# Reshaping a minibinder against phosphohistidine phosphatase

The target was phosphohistidine phosphatase from a Gammaproteobacteria bacterium.

Target sequence: MVNAVSPDAETIDVVLMRHGEARALAGKDAARPLTQWGSAAVQAAAHKLAKKSPSAQGVRSSPYLRARQTAEIVSEVLNLPLLPESAELVPSGDSDQLVAWLLAEAQPVIWVFHMPLIGRLIHDLTGCDVFPKTASVFGLKLFPGAPSRHQHQLEWQL

Starting minibinder sequence: QPLSPETQERYRAWMEKYPHGEKADDALDALEREDRRRNGGRGEDDDEEVDERLLERLQREAA

All structures and effects on binding described here were predicted by computation, and none was measured in a laboratory.

## The central helix and its flanks

The first mutant changed the binder's Gln1 to Glu, His20 to Leu and Arg36 to Val. The modelled interaction became much weaker. Originally, Gln1 and His20, both in loops, had hydrogen-bonded to target Lys133 and Arg120, respectively. Arg36, on the central helix, had formed a salt bridge with target Glu21 and rested against target Trp37. The mutant could not be placed reliably on the target, so the cause remained unclear, and the starting design stayed the incumbent, the best so far.

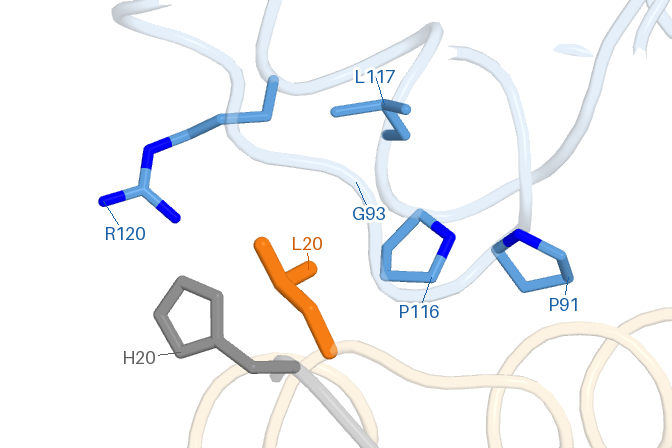
Binder His20 to Leu, with the old side chain in gray, the new one in orange and target residues, including Pro116 and Arg120, in blue. Dashes in these pictures mark polar contacts in a single prediction; only those that persist from model to model count as bonds in the text.

Changing Asp26 to Tyr, Leu28 to Ala and Asp46 to Phe was predicted to be deleterious. On the central helix, Asp26 had paired with target Arg32 and Leu28 had lain against target Met115, while Asp46 on the third helix had only grazed the target. Shortening Leu28 may have sacrificed hydrophobic contact, but no dependable model of the complex emerged to show it.

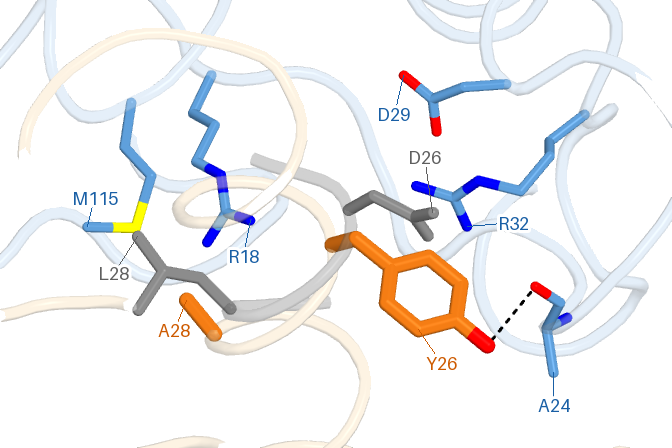
Binder Asp26 to Tyr and Leu28 to Ala, with target Asp29, Arg32 and Met115.

With Asp26 to Leu, Asp45 to Glu and Val50 to Glu, the modelled interaction grew stronger, and all three replacements were carried forward. Leu26 gave up the salt bridge to target Arg32 but nestled against target Leu25, Asp29 and Arg32. It also removed a negative charge from beside target Asp29, plausibly relieving repulsion. Both new glutamates, on the third helix, made only glancing contact, so position 26 was the likeliest contributor, though it was not isolated.

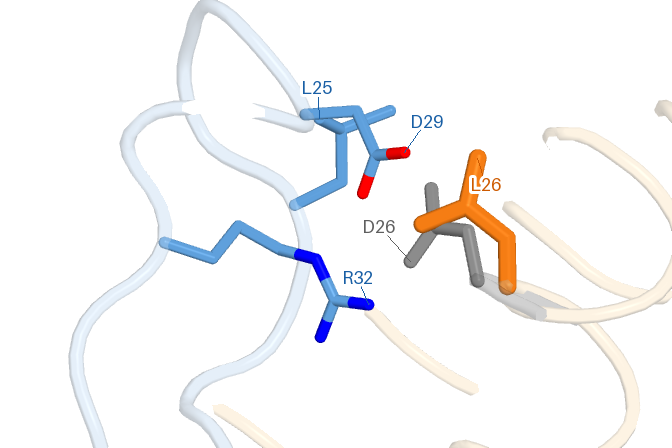
Binder Asp26 to Leu, with target Leu25, Asp29 and Arg32.

The next mutant combined Glu22 to Asp, Leu26 to Asp and Asp47 to Gly, and its modelled interaction was weaker than the new incumbent's. Asp22 preserved a hydrogen bond to target Tyr64, but Asp26 again put like charges together at target Asp29. On the third helix, Gly47 lost a salt bridge to target Arg23 and a hydrogen bond to the backbone of target Ala24. Either change could have been costly.

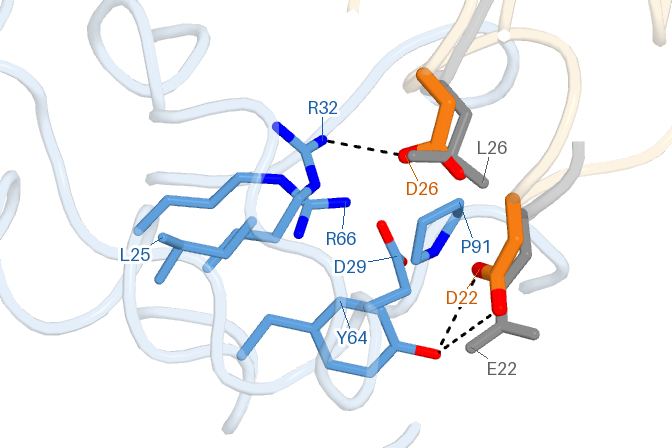
Binder Glu22 to Asp and Leu26 to Asp, with target Asp29, Arg32 and Tyr64.

Ala24 to Gly, Leu26 to Asn and Asp47 to Ala together were predicted to be deleterious. The binder shifted, its Gly24 lost the contact with target Pro116, and Ala47 found no lasting partner. Asn26 hydrogen-bonded to target Arg32 and the backbone of target Leu25, apparently without compensating. Glycine, being flexible, may also have loosened the central helix.

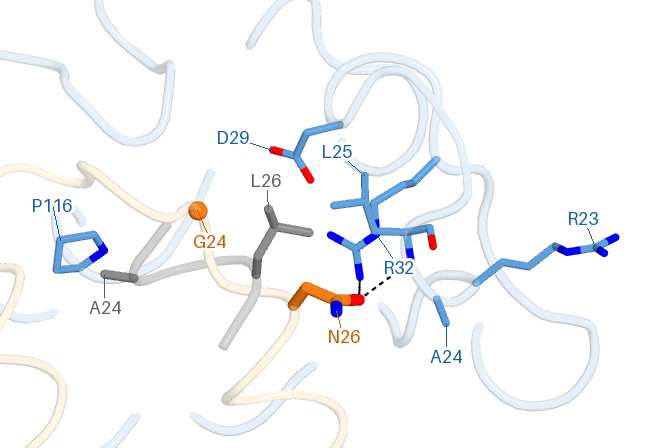
Binder Leu26 to Asn and Ala24 to Gly, with target Leu25, Arg32 and Pro116.

A mutant carrying Arg33 to Tyr, Arg42 to Pro and Arg57 to Lys had a far weaker modelled interaction. From the central helix, Arg33 had leaned on target Glu21 and Ala24 and hydrogen-bonded to the backbone of target Ala22, whereas tyrosine merely brushed that glutamate. Binder Asp47 also lost its hold on target Ala24. The other two arginines had been marginal, and Pro42 gained contact with target Trp37, leaving position 33 the main suspect.

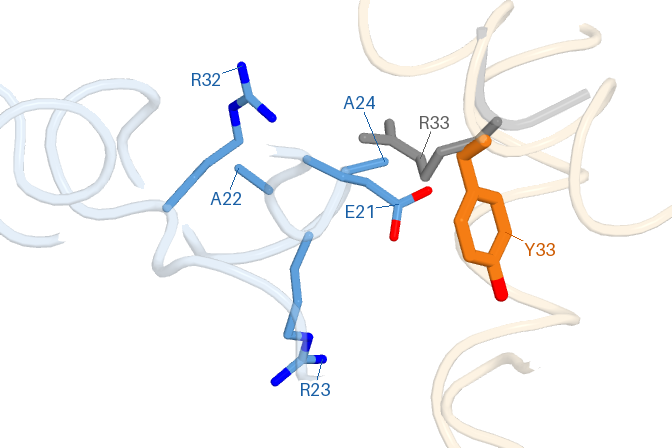
Binder Arg33 to Tyr, with target Glu21, Ala22 and Ala24.

## The basic pocket and its surroundings

Replacing Leu3 with Ile, Glu22 with Asp and Asp25 with Arg was predicted to be strongly deleterious, and left the binder's placement uncertain. Asp25 had reached from the central helix into a basic pocket, forming salt bridges with target Arg18 and Arg66 and a hydrogen bond with target His114. An arginine there would probably be both crowded and repelled, although the two conservative replacements could have contributed.

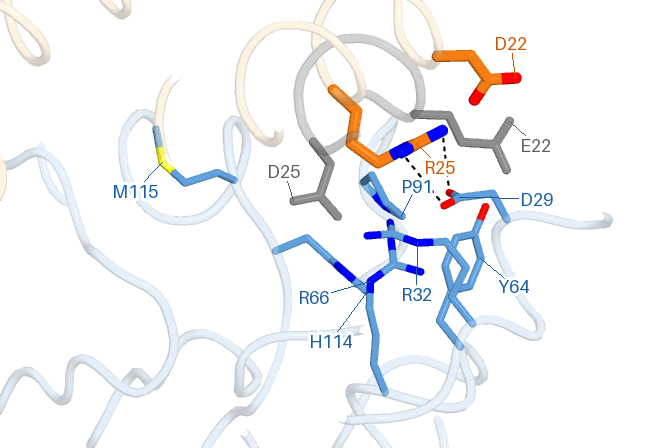
Binder Asp25 to Arg and Glu22 to Asp, with target Tyr64, Arg66 and His114.

Leu3 to Met, Arg42 to Asn and Leu54 to Asp weakened the modelled interaction. Near the binder's N-terminus, Met3 still lay against target Lys133, while Asn42 lost only a faint loop contact. Asp54 added a hydrogen bond to the backbone of target Leu25, but on the same helix Asp47 lost its salt bridge to target Arg23. That indirect loss may have outweighed the gain.

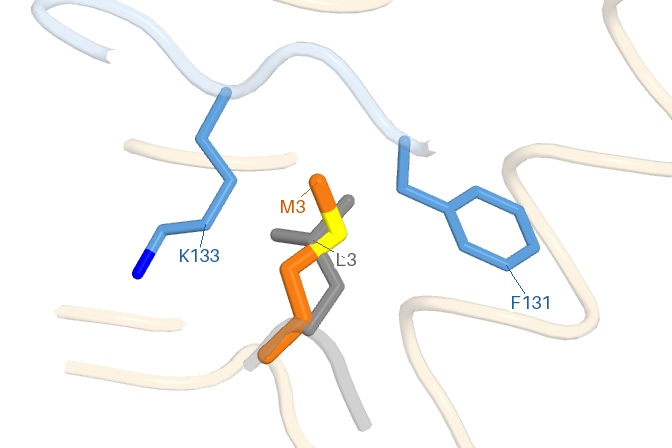
Binder Leu3 to Met, with target Phe131 and Lys133.

On its own, Gly21 to Pro was predicted to be neutral, and the incumbent stayed. Proline sat at the start of the central helix, where its ring is usually tolerated, and settled against target Pro116, which glycine had scarcely reached. The added contact brought no clear predicted advantage.

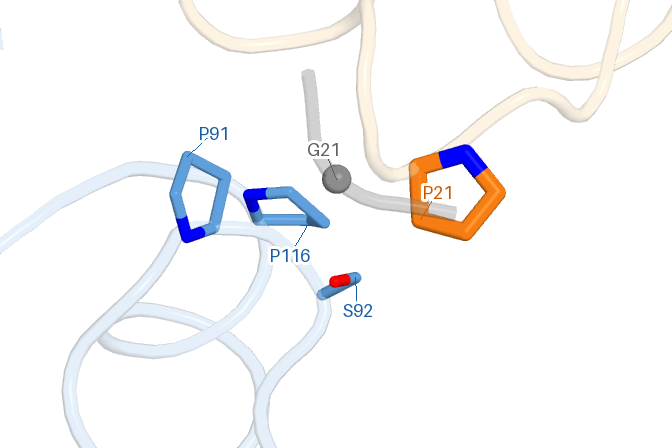
Binder Gly21 to Pro, with target Pro91, Ser92 and Pro116.

The single replacement Asp25 to Leu made the modelled interaction much weaker, with no trustworthy bound arrangement. Leucine has a similar branched shape but cannot form aspartate's salt bridges to target Arg18 and Arg66 or its hydrogen bond to target His114. This mutant isolated the importance of Asp25 and suggested that the pocket needed its negative charge.

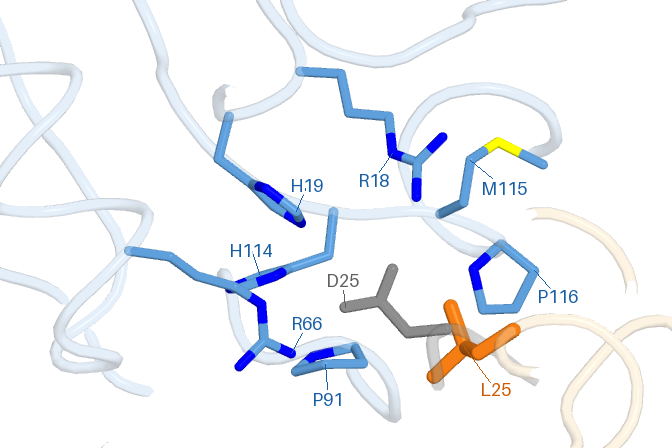
Binder Asp25 to Leu, with target Arg18, Arg66 and His114.

Changing the binder's Asp29 to Glu, Gly43 to Val and Arg57 to Glu was predicted to be beneficial, and this mutant became the incumbent. Longer by one methylene group, Glu29 kept the salt bridge to target Arg32 while also reaching target Arg66, His19 and the backbone of Ala22. Neither Val43 nor Glu57 engaged the target consistently, so the extra reach from the central helix offered the simplest, if unproven, explanation.

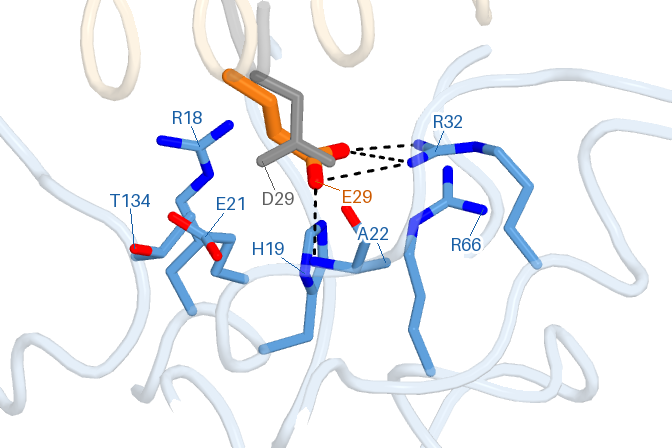
Binder Asp29 to Glu, with target His19, Ala22, Arg32 and Arg66.

## The pocket's rim and the binder's N-terminal loop

Glu22 to Met, Leu28 to Phe and Arg36 to Val left the modelled interaction about the same and were not kept. Met22 lost the hydrogen bond to target Tyr64, and Val36 let go of target Glu21 and Trp37. Meanwhile the binder moved, Phe28 covered target Pro116 as well as Met115, and binder Met15 met target Gly119 and Arg120. Gains and losses may have cancelled.

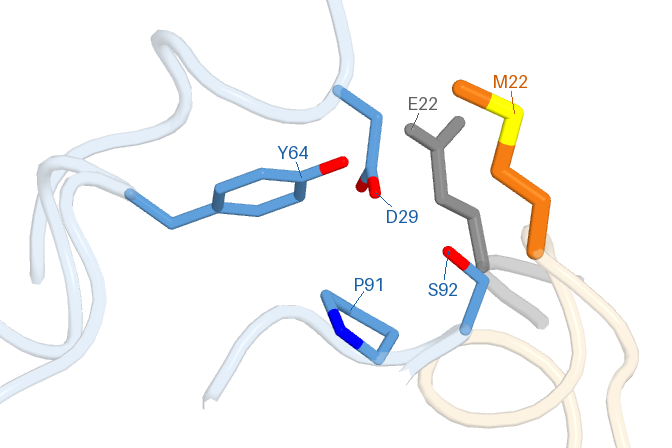
Binder Glu22 to Met, with target Asp29, Tyr64, Pro91 and Ser92.

For Ala13 to Arg, Leu26 to Asp and Asp46 to Thr, the prediction was strongly deleterious. Position 13 on the first helix had no steady partner before or after, and position 46 lost only a fleeting one. Asp26 regained its salt bridge to target Arg32 but surrendered leucine's contacts with target Leu25 and Asp29, while binder Glu22 drew away from target Pro91. These changes did not fully explain so large an effect.

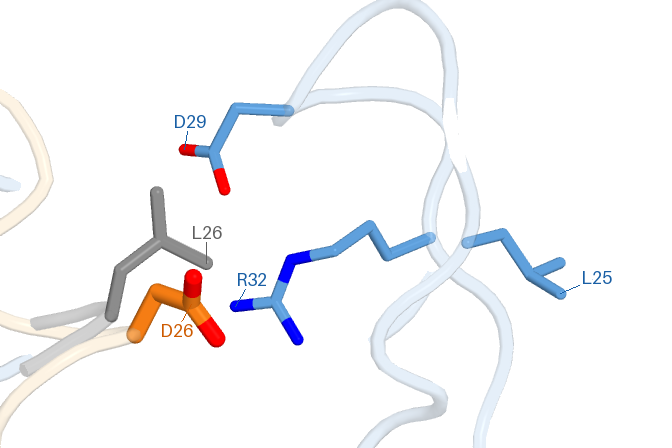
Binder Leu26 to Asp, with target Leu25, Asp29 and Arg32.

Pro2 to His, Gly21 to Pro and Gln59 to Asp strengthened the modelled interaction, and all three entered the incumbent. Where Pro2 had hardly met the target, His2 lay against target Val130 and Phe131 and hydrogen-bonded to target Gln157 and the Phe131 backbone. Its neighbours Gln1 and Leu3 gained backbone-to-backbone hydrogen bonds with target Lys133 and Phe131. Pro21 rested on target Ser92 and Pro116, and Asp59 made no stable contact. Since Pro21 alone had earlier been neutral, the rearranged N-terminal loop was a plausible source of the gain.

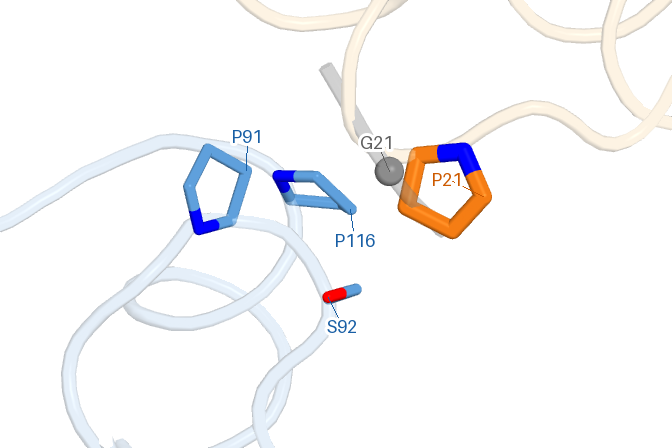
Binder Gly21 to Pro, with target Pro91, Ser92 and Pro116.

## Along the face of the central helix

The combination of Asp25 to Ser, Leu26 to Ile and Arg36 to Thr was predicted to be deleterious. Ser25 hydrogen-bonded to the backbone of target Met115 but could not replace the pocket's salt bridges. Ile26 touched target Asp29 instead of Leu25 and Arg32, and Thr36 lost the pairing with target Glu21. The result fitted a need for negative charge at position 25, though the other losses could also have mattered.

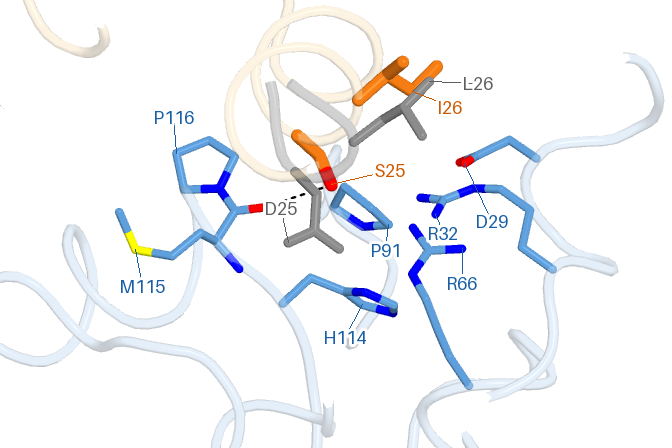
Binder Asp25 to Ser and Leu26 to Ile, with target Asp29, Arg66 and Met115.

After Glu32 to Ile, Arg36 to Leu and Asp51 to Tyr, the modelled interaction was much weaker. Ile32 stayed against target Lys133 but lost the hydrogen bonds to target Thr134, and Leu36 lost target Glu21 and Trp37. The binder's N-terminal loop shed contacts too. Although Tyr51 on the third helix settled onto target Ala24, hydrophobic contact seemed a poor exchange for these polar bonds.

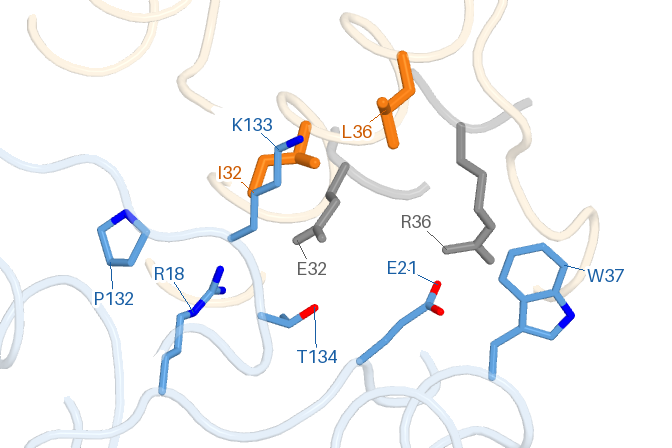
Binder Glu32 to Ile and Arg36 to Leu, with target Glu21, Trp37, Lys133 and Thr134.

Another mutant introduced Leu26 to Pro, Leu28 to Phe and Asp51 to Ala, and the modelled interaction weakened. Phe28 traded target Phe131 for Pro116, Ala51 met target Gln36 and Trp37, and the binder shifted and lost some N-terminal contacts. Unlike Pro21, Pro26 lay inside the helix, where it may have disrupted backbone hydrogen bonding.

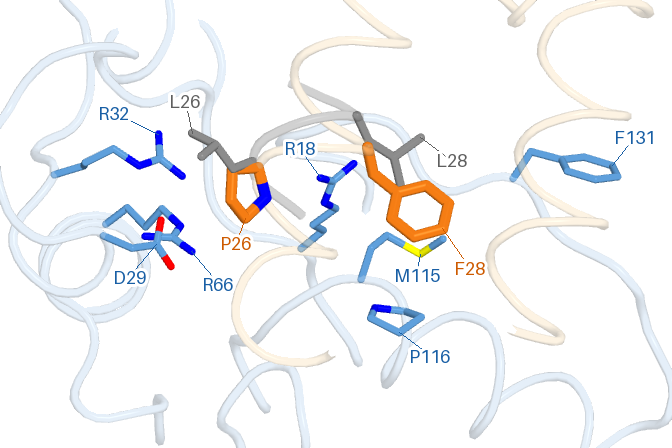
Binder Leu28 to Phe and Leu26 to Pro, with target Asp29, Met115, Pro116 and Phe131.

Together, the binder replacements Glu22 to Arg, Leu26 to Glu and Glu29 to Asp were predicted to be deleterious. Arg22 lost the hydrogen bonds to target Tyr64 and Ser92, and Glu26 brought a negative charge close to target Asp29. The shorter binder Asp29 paired with target Arg18 and Arg32 but no longer reached target His19, Ala22 or Arg66. Any of the three could have contributed.

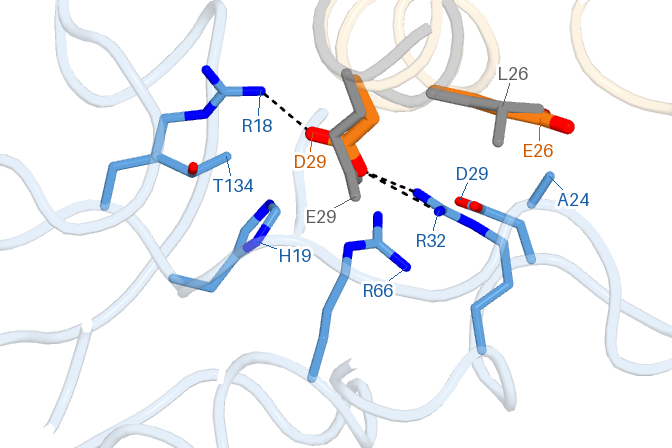
Binder Glu29 to Asp and Leu26 to Glu, with target Arg18, Asp29, Arg32 and Arg66.

Leu26 to Gln, made alone, was predicted to be beneficial and was kept. Glutamine gave up contact with target Leu25 but remained against target Arg32 and hydrogen-bonded to the backbone of target Ala24. Elsewhere, binder Glu32 gained a salt bridge to target Arg18. A long, uncharged amide probably suited this site because it combined packing and hydrogen bonding without repelling target Asp29.

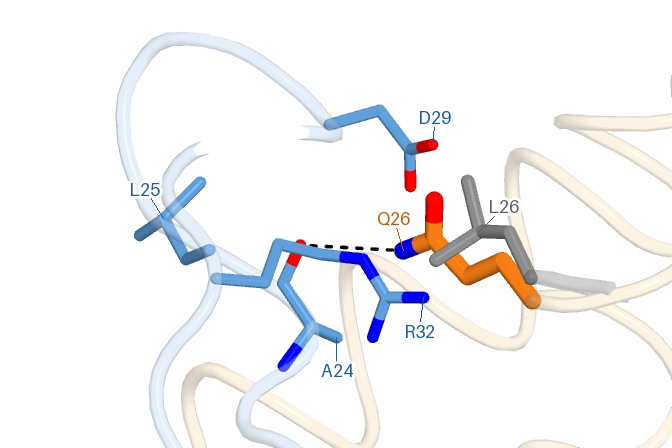
Binder Leu26 to Gln, with target Ala24, Leu25, Asp29 and Arg32.

## The interface as a whole

The Gln26 mutant was the best design overall, with a much stronger modelled interaction than the start. It carried Pro2 to His, Gly21 to Pro, Asp26 to Gln, Asp29 to Glu, Gly43 to Val, Asp45 to Glu, Val50 to Glu, Arg57 to Glu and Gln59 to Asp, and its interface was predicted with confidence.

Final sequence: QHLSPETQERYRAWMEKYPHPEKADQALEALEREDRRRNGGRVEEDDEEEDERLLEELDREAA

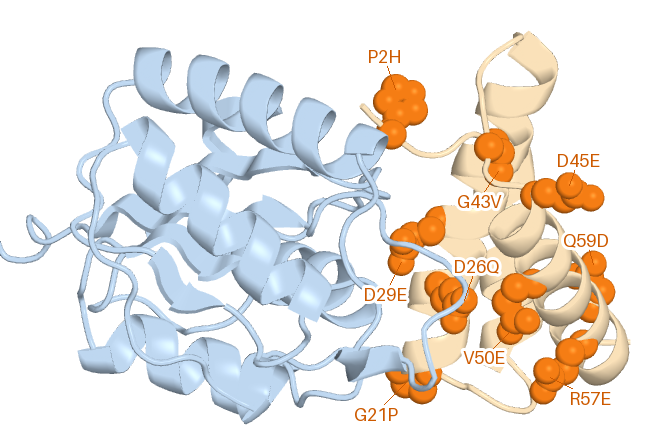
The final complex, with the target in pale blue, the binder in pale orange and side chains that differ from the start as orange spheres.

Above all, the predictions favored an acidic helix face directed at target Arg18, Arg32 and Arg66. Binder Asp25 was the clearest requirement, since every mutant that replaced it fared worse. Combined replacements also supported glutamate at binder position 29 for its reach and at 32 for its bonds to target Thr134. Position 26, beside target Asp29, did best with uncharged glutamine, which outperformed leucine directly.

Around that core, the favored designs kept binder Arg33 and Asp47 against the target loop from Glu21 to Ala24, Leu28 on target Met115, and the N-terminal backbone alongside target Phe131. Binder Arg36 paired with target Glu21, although one neutral mutant did without it. The predictions argued against removing or reversing the charge at position 25 and, less directly, against acids or proline at 26, a hydrophobic residue at 32, tyrosine at 33 and a truncated side chain at 47.